The binder covers a surface of the C-terminal domain of a Bacillales 5'-nucleotidase where helices meet a set of loops. The helices offer leucine and methionine side chains flanked by charged residues, and the loops are rich in proline, glycine and phenylalanine. The binder is a 64-residue minibinder with three helices. All structures and binding effects described here come from calculation, and none has been observed in an experiment.

Target sequence: MKHKEGGAIEVSHHPMCEETQVLMEELQIESSKVMETPIVELKQPLEISWTEPSQFADMLATGVREWCGTELAMINSGLLLESLSPGVITRRELHRLCPHPINPCIVKVKGAVLKETIHAAFTEKMIHLPLKGFGFRGEMLGRMAFSGMEVHTTPGGNGHTRVDGIYINGKAIELQEYYSVATADMFTFGPLYPGLSQAEYKEYFMPELMRDILAKTLKDYA

Starting binder: MRLERMKRIARGLIDDSDRSKRLSGMSPEEKRQFAEIFVRKVRKAVERNNSEDLKSIFEYLLNL

A model of the two together, with the target as the first chain:
């Protein structure tokens, strides 16, 4: 039994090999030195939601848009795992709420593809999709959050949502135009949204993770 | 040395037969792209001496 393994690591049914265990102990020691570093003091809570509109997810989408320098961004609310209470927020809280090795990226897609993707993103299937893989450490994909565009919707019965219109700078999305969209890199190598994964242009921002964007976003919010 | 050690461990975790089953929803090309991207994440984090990011990468790969 190894008492020094990181608190976020679940013990598998197979023992870690010695070399991997030594590496994880090294990384735990090194990262623990900064975990109590304060990031910001919040005056109000920030609540997560994976199934309803979320200010917290919208803030992250805007942070990703600004980080990548694009006109548009979209990210899934399932990236945020934990609500934040008022008070001092440390790096430890950020690691709990956004533990994913997911980097921001830019994809370029036609408006028709973007429109199809946004319509798919509001389906019950995609919102409630239990997701394992692609760097994602959360429970379900969750409702998509957007920045730089207005997505008008009509709530339906039983949680079904209809997309009524998509507007960019006050104009309806133009189906033949190409748009640069900042998003999470997990969408570029999986079947979640084929329009995004099949984009011919993909630009990755490394080494910074979504957690780093979140840290900056929280500092800007406070 | 640190980089080569970490790349070897990351690749070994990705190629492990039990973990590769969790990637079964990917085509062979998608699995290759996934592996390439994750090794690149390791390289970039090592270049910046970013132990927090490295920990996140390896925690994910261990639970893959």
């Amino acid at each position: 039994m190894k008492h020094k393994e990181g608190g976020a690591i679940e013990v598998s049914h197979h023992p870690m090999c010695e070399e991997t265990q030594v590496l994880m102990e090294e990384l735990q020691i090194e990262s623990s030195k900064v975990m109590e570093t304060p990031i910001v003091e919040l005056k109000q809570p920030l609540e997560i939601s994976w199934t309803e509109p979320s200010q917290f997810a919208d803030m992250l989408a805007t942070g990703v848009r600004e980080w990548c320098g694009t006109e548009l961004a979209m990210i899934n609310s399932g990236l945020l795992l934990e609500s934040l209470s008022p008070g001092v927020i440390t790096r430890r809280e950020l690691h709990r709420l956004c533990p994913h090795p997911i980097n921001p990226c830019i994809v370029k897609v036609k408006g028709a593809v973007l429109k199809e993707t946004i319509h798919a993103a509001f389906t019950e299937k995609m919102i409630h999709l239990p997701l394992k893989g692609f760097g994602f450490r959360g429970e379900m994909l969750g409702r998509m959050a957007f920045s730089g565009m207005e997505v008008h919707t009509t709530p339906g019965g039983n949680g079904h949502t209809r997309v009524d219109g998509i507007y960019i700078n006050g104009k309806a999305i133009e189906l033949q135009e190409y748009y640069s969209v900042a998003t999470a890199d997990m969408f570029t190598f999986g079947p979640l949204y084929p329009g995004l994964s099949q984009a011919e242009y993909k630009e990755y921002f490394m080494p910074e993770l979504m957690r780093d964007i979140l840290a900056k976003t929280l500092k800007d919010y406070a | 040395m640190r980089l080569e050690r970490m790349k070897r461990i990351a690749r070994g975790l990705i190629d492990d037969s039990d973990r590769s089953k969790r990637l079964s929803g990917m085509s062979p090309e998608e699995k290759r792209q996934f592996a390439e991207i994750f090794v690149r994440k390791v390289r970039k984090a090592v270049e910046r001496n970013n132990s927090e990011d490295l920990k996140s990468i390896f925690e994910y790969l261990l639970n893959l």

Mutations are always in the binder. Each variant is built on and compared with the reference, the best design up to that point, which is initially the starting binder.

K55G/Y60E leaves computed binding about where it was. Both positions lie in helix 3. Binder K55 rests against target L27 and hydrogen-bonds to Q28, whereas glycine only grazes the helix. E60 gives up tyrosine's contacts with target G133 and F134, but stays against P101 and forms a salt bridge with R137, which may offset the losses. The reference is unchanged.

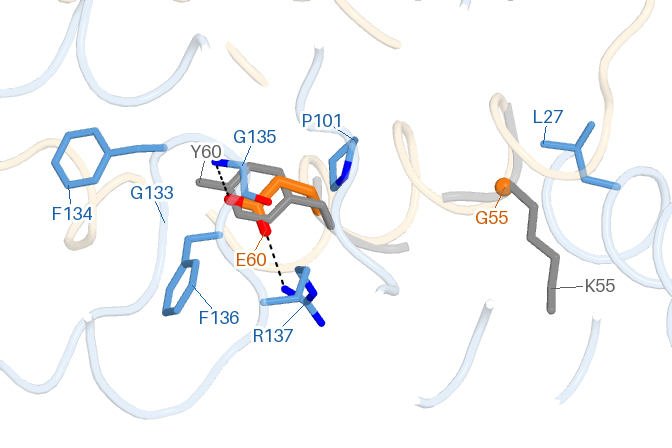
Y60E and K55G near target L27, P101, G135 and R137, with old side chains in gray, new ones in orange and target residues in blue. Throughout, dashed lines are the polar contacts of just the one model drawn; the discussion ignores those that don't recur across predictions.

R8K/A45D/L62M is strongly disfavored by the calculation, which cannot place the binder reliably. In the reference, binder R8 pairs with target E19, A45 sits at the edge of contact with P207, and L62 lies against T20 and M24. Aspartate brings a charge close to a nonpolar proline and could be costly, but without a dependable model no single mutation can be blamed.

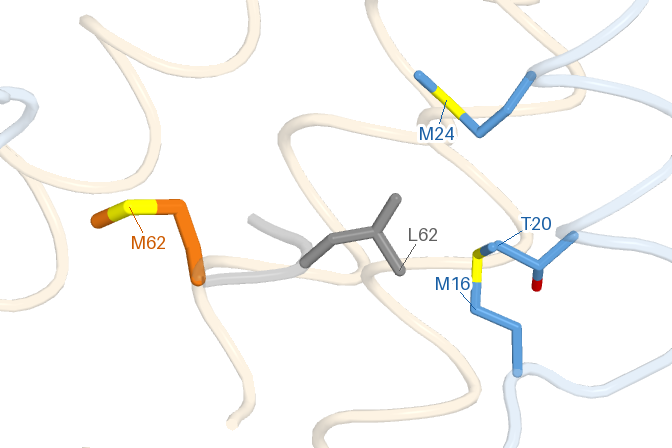
L62M laid onto the earlier design's pose, beside target M16, T20 and M24.

With I9S/Q33Y/I57V, computed binding goes down. Binder I9, in helix 1, spans target E19, T20 and L23, while serine reaches only T20, through a hydrogen bond. V57 in helix 3 nearly loses touch with target P101. Y33 in helix 2 adds contacts with target K202 and Y204, so the likeliest reading is that lost nonpolar contact at 9 and 57 outweighs that gain.

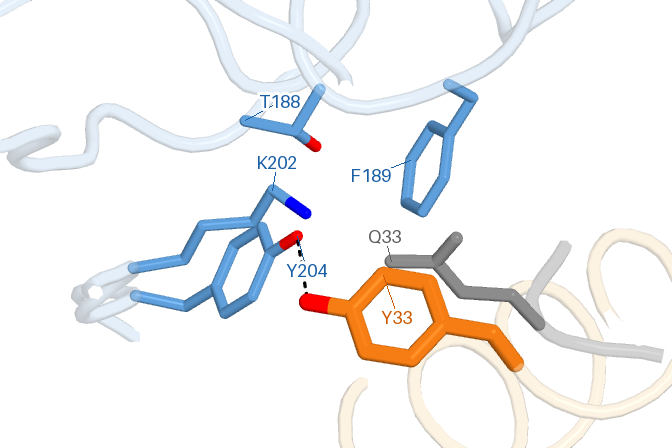
Q33Y beside target T188, F189, K202 and Y204.

K55L/Y60T makes no appreciable difference to predicted binding. Binder L55 trades the hydrogen bond to target Q28 for nonpolar contact along M24, L27 and Q28. T60 still meets target P101, G135 and R137, but lacks tyrosine's hydrogen bonds to the loop backbone. Those bonds appear dispensable in this combination, and the starting binder remains the reference.

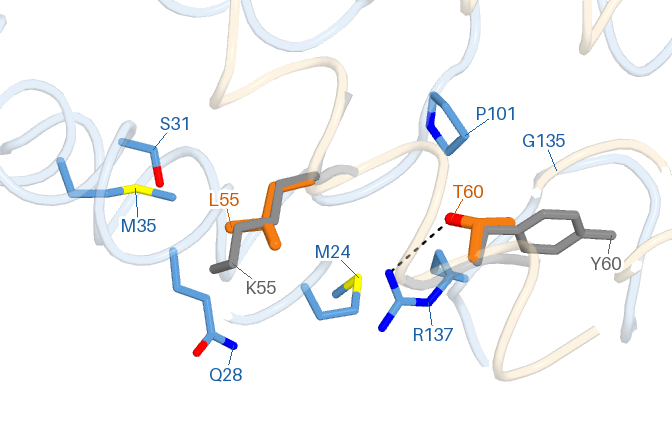
Y60T and K55L with target M24, Q28, P101, G135 and R137.

The calculation is indifferent to R5I/E30I/S51T. Isoleucine at binder position 5 drops the salt bridge to target E26 and the contact with L23, touching E19 instead. Binder position 30 is peripheral with either side chain. T51, in helix 3, loses serine's hydrogen bond to target E30 but reaches L27. These polar contacts at the rim seem replaceable.

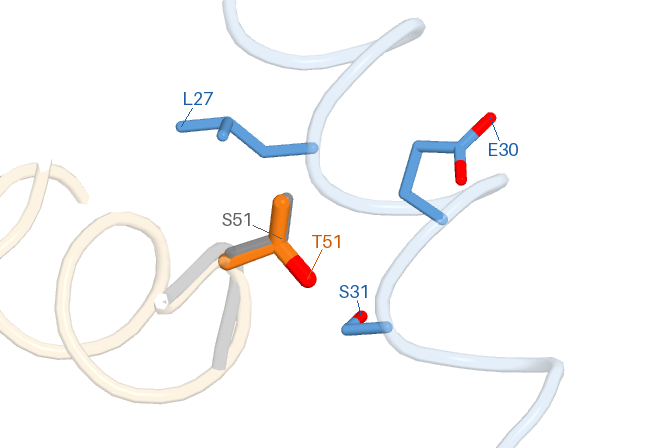
S51T next to target L27, E30 and S31.

Computed binding also holds steady with R40E/R48A/E52D. Binder position 40 touches target M206 whichever charge it carries, and A48 stays against P207 without arginine's salt bridge to E208. In helix 3, D52 preserves glutamate's salt bridge to target R91 and hydrogen bond to H95, and adds a hydrogen bond to S31. A shorter acid evidently can do the same job.

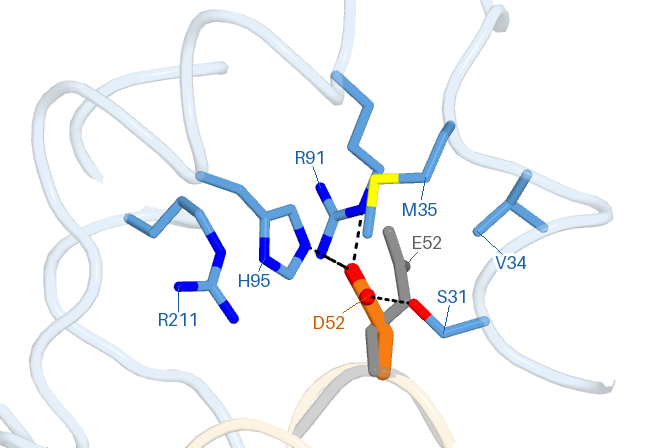
E52D among target S31, V34, R91 and H95.

Q33G/E52L/Y60T is predicted to diminish binding sharply, and no trustworthy complex emerges. Y60T was tolerated alongside K55L, which points toward the other mutations. Leucine at 52 cannot supply the charge that pairs with target R91 or the hydrogen bond to H95. Glycine at 33 removes the side chain that meets target F189 and may also loosen helix 2.

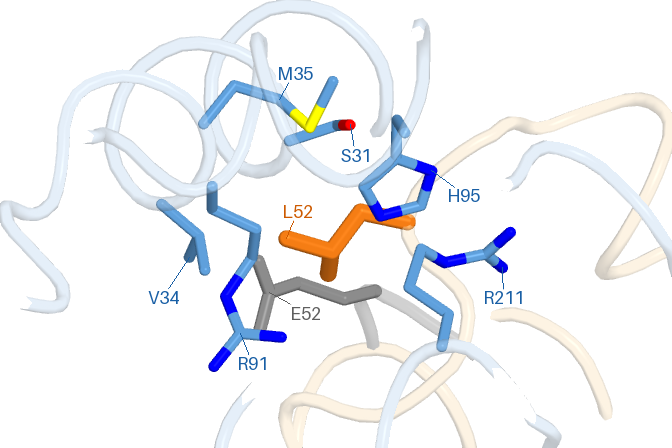
E52L with target V34, R91, H95 and R211.

D18S/F34W has essentially no effect on computed binding. Binder position 18 makes no lasting contact before or after. In helix 2, F34 lies against both target F134 and F189, while tryptophan keeps only F189. The larger ring brings no evident advantage, and neither mutation is kept.

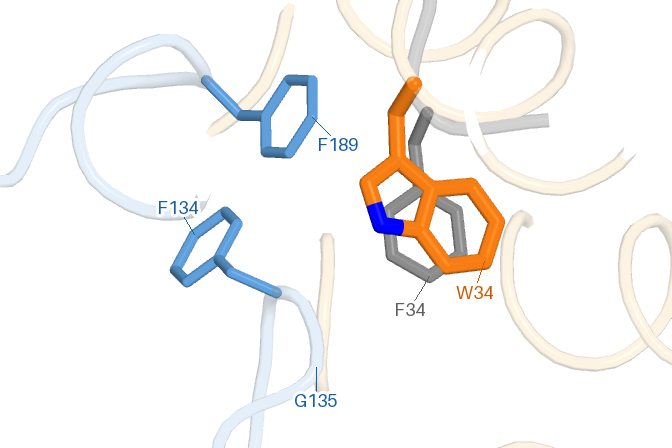
F34W near target F134, G135 and F189.

K55L/Y60F is predicted to boost binding. Binder L55 lies against target L27 and Q28 without lysine's hydrogen bond. F60 loses tyrosine's backbone hydrogen bonds, stays against target P101 and G135, and reaches F136 and M186. This variant differs from K55L/Y60T only at 60, so beside L55 the calculation prefers phenylalanine to threonine, plausibly because a nonpolar ring fills the space among these loops better. The pair is carried forward in the new reference.

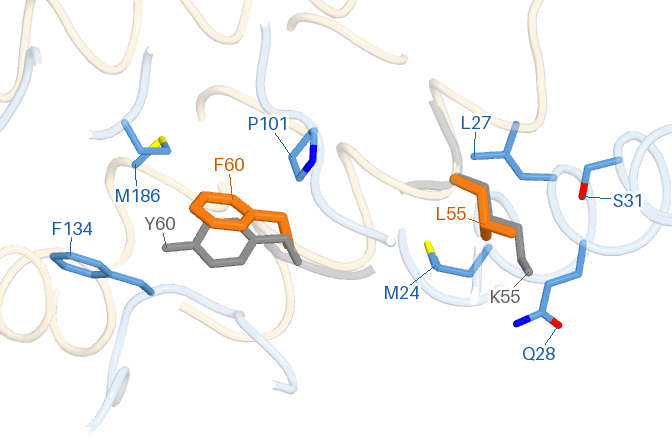
Y60F and K55L with target L27, Q28, P101, F134 and M186.

Against that reference, R2Q/F58Q is disfavored by the calculation. Binder Q2 loses arginine's salt bridge to target E30. Q58 still meets target L23 and M24, and also L27, but puts a polar amide on a greasy patch. The binder shifts, with M6 leaving target L23 and I9 leaving E19 and T20. New salt bridges from binder R5 and R8 apparently do not compensate.

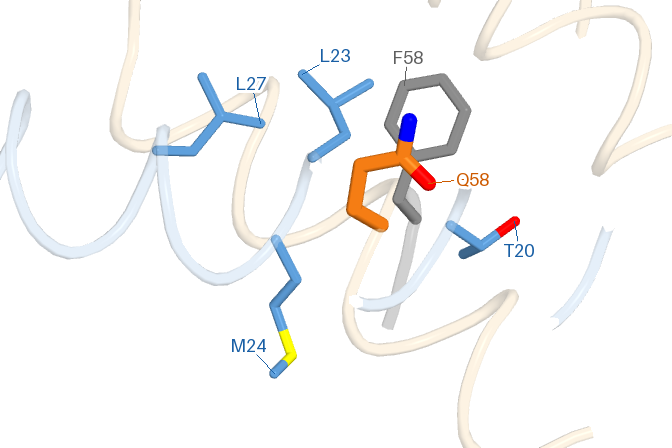
F58Q against target T20, L23, M24 and L27.

Computed binding goes down steeply with R2V/I57Y. Valine at 2 likewise forfeits the salt bridge to target E30. Binder Y57 keeps isoleucine's contact with target P101 and extends to L209, while its neighbor S56 loses P101. Tyrosine may be too bulky here, although the contacts do not account for the size of the drop.

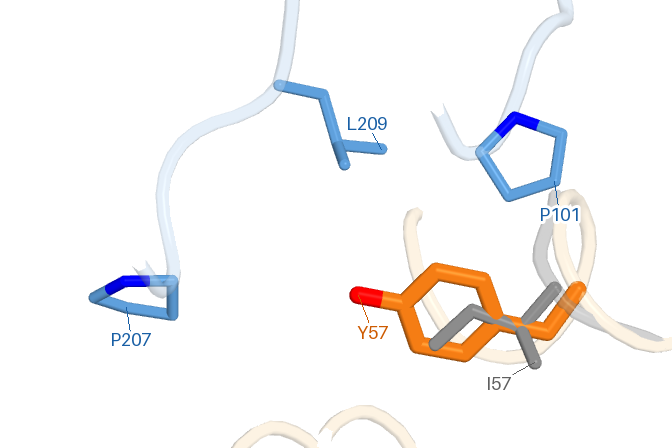
I57Y beside target P101, P207 and L209.

With R5Y/S17A/D53S, computed binding goes up. Binder Y5 gives up the salt bridge to target E26, but lies along E19 and L23 and hydrogen-bonds to the E19 backbone. Position 17 stays off the interface. In helix 3, D53 pairs with target R211 but also sits near the like charge of D212. Serine removes both interactions and hydrogen-bonds to the P207 backbone. Relief of repulsion and a better seated helix 1 are both plausible causes, and all three mutations enter the reference together.

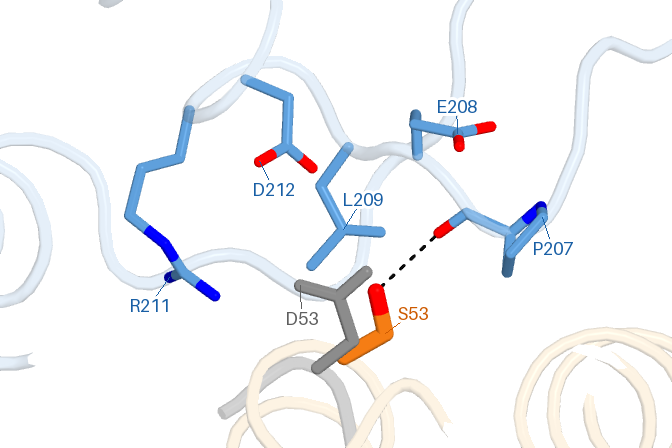
D53S with target P207, L209, R211 and D212.

F34W/K41Y/S51R is heavily disfavored by the calculation, leaving the binder without a credible placement. In the reference, K41 in helix 2 forms a salt bridge with target D185 and hydrogen bonds to N103 and the P101 backbone, an arrangement that an uncharged ring is unlikely to reproduce. Arginine at 51 may also crowd target E30 and S31. F34W, at the contact with target F134, was tolerated in the starting binder and is the weaker suspect.

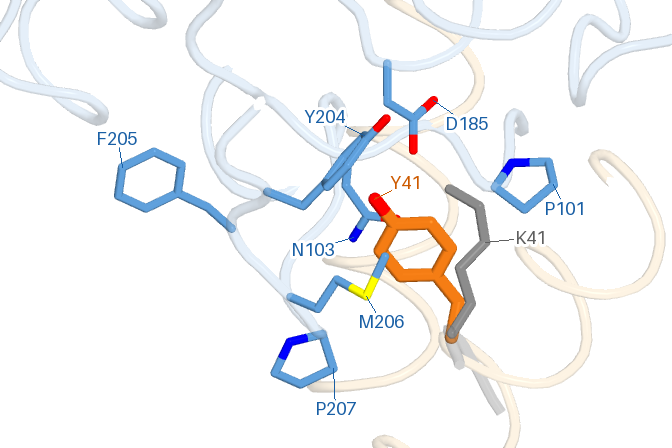
K41Y laid onto the earlier design's pose, near target P101, N103, D185 and M206.

Predicted binding scarcely moves with I37V/F38M/E59D. In helix 2, V37 keeps target F189 but loses Y204, and M38 has no lasting contact where phenylalanine met P101 and F134. Binder D59 retains the salt bridge to target R137. The contacts do not explain why these losses cost so little, and the reference stands.

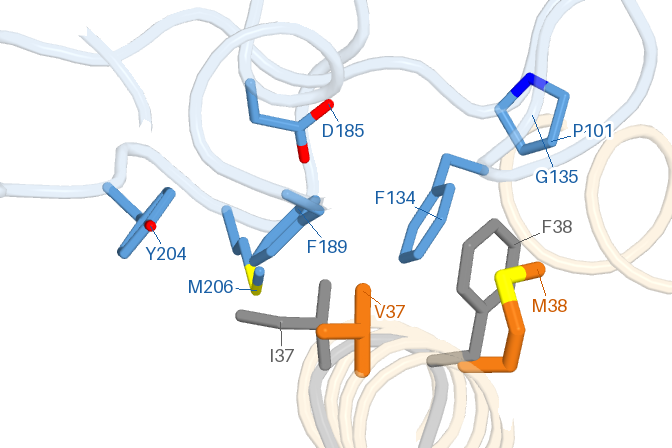
F38M and I37V with target P101, F134, F189 and Y204.

A45K/R48Y/E52F is predicted to diminish binding severely, and the modelled complex is unreliable. Lysine replaces a small binder residue near target P207, and Y48 cannot form the salt bridge to E208, though that bridge was expendable in the R48A variant. F52 removes the acid that engages target R91 and H95. This echoes the E52L variant, but position 45 also changed in an earlier steep decline, so the cause remains open.

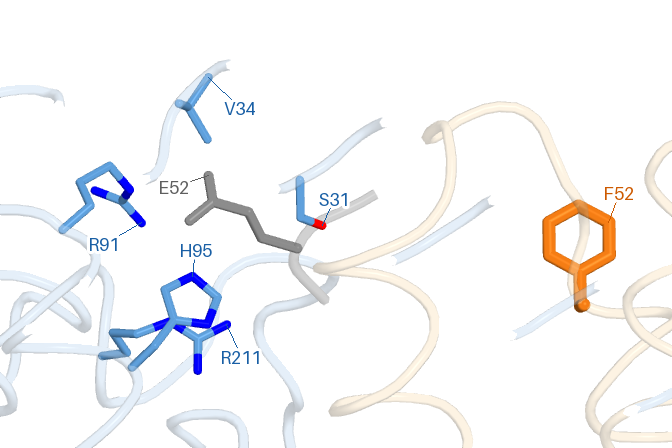
E52F laid onto the earlier design's pose, among target V34, R91, H95 and R211.

The best design overall carries R5Y/S17A/D53S/K55L/Y60F. Its computed binding is far better than that of the starting binder, and its interface is predicted with confidence.

Final binder: MRLEYMKRIARGLIDDADRSKRLSGMSPEEKRQFAEIFVRKVRKAVERNNSESLLSIFEFLLNL

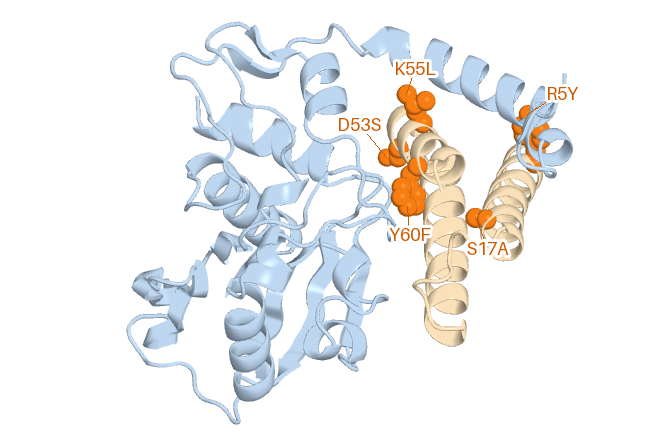
The whole final complex, with the target in pale blue, the binder in pale orange and side chains that differ from the start as orange spheres.

The predictions favor a binder that covers the target's helical patch, from T20 through L23 and M24 to L27, with nonpolar side chains such as I9, L55, F58 and L62, joined by tyrosine at 5. Toward target P101 and the G133 to R137 loop, they favor isoleucine at 57 and phenylalanine at 60, although 60 tolerates polar residues. Among the polar contacts, the best design keeps lysine at 41 for target D185 and N103, an acid at 52 for R91 and H95, and arginine at 2 for E30. It also has a small neutral residue at 53, near target D212. Binder positions 40, 48 and 59 accept some change.

The changes to avoid are those seen in disfavored variants: polar residues at 9 or 58, a smaller or bulkier residue at 57, a charge at 45, and loss of the charge at 2, 41 or 52. Every variant combines mutations, so these preferences are inferred from groups of changes and are less certain for any one position.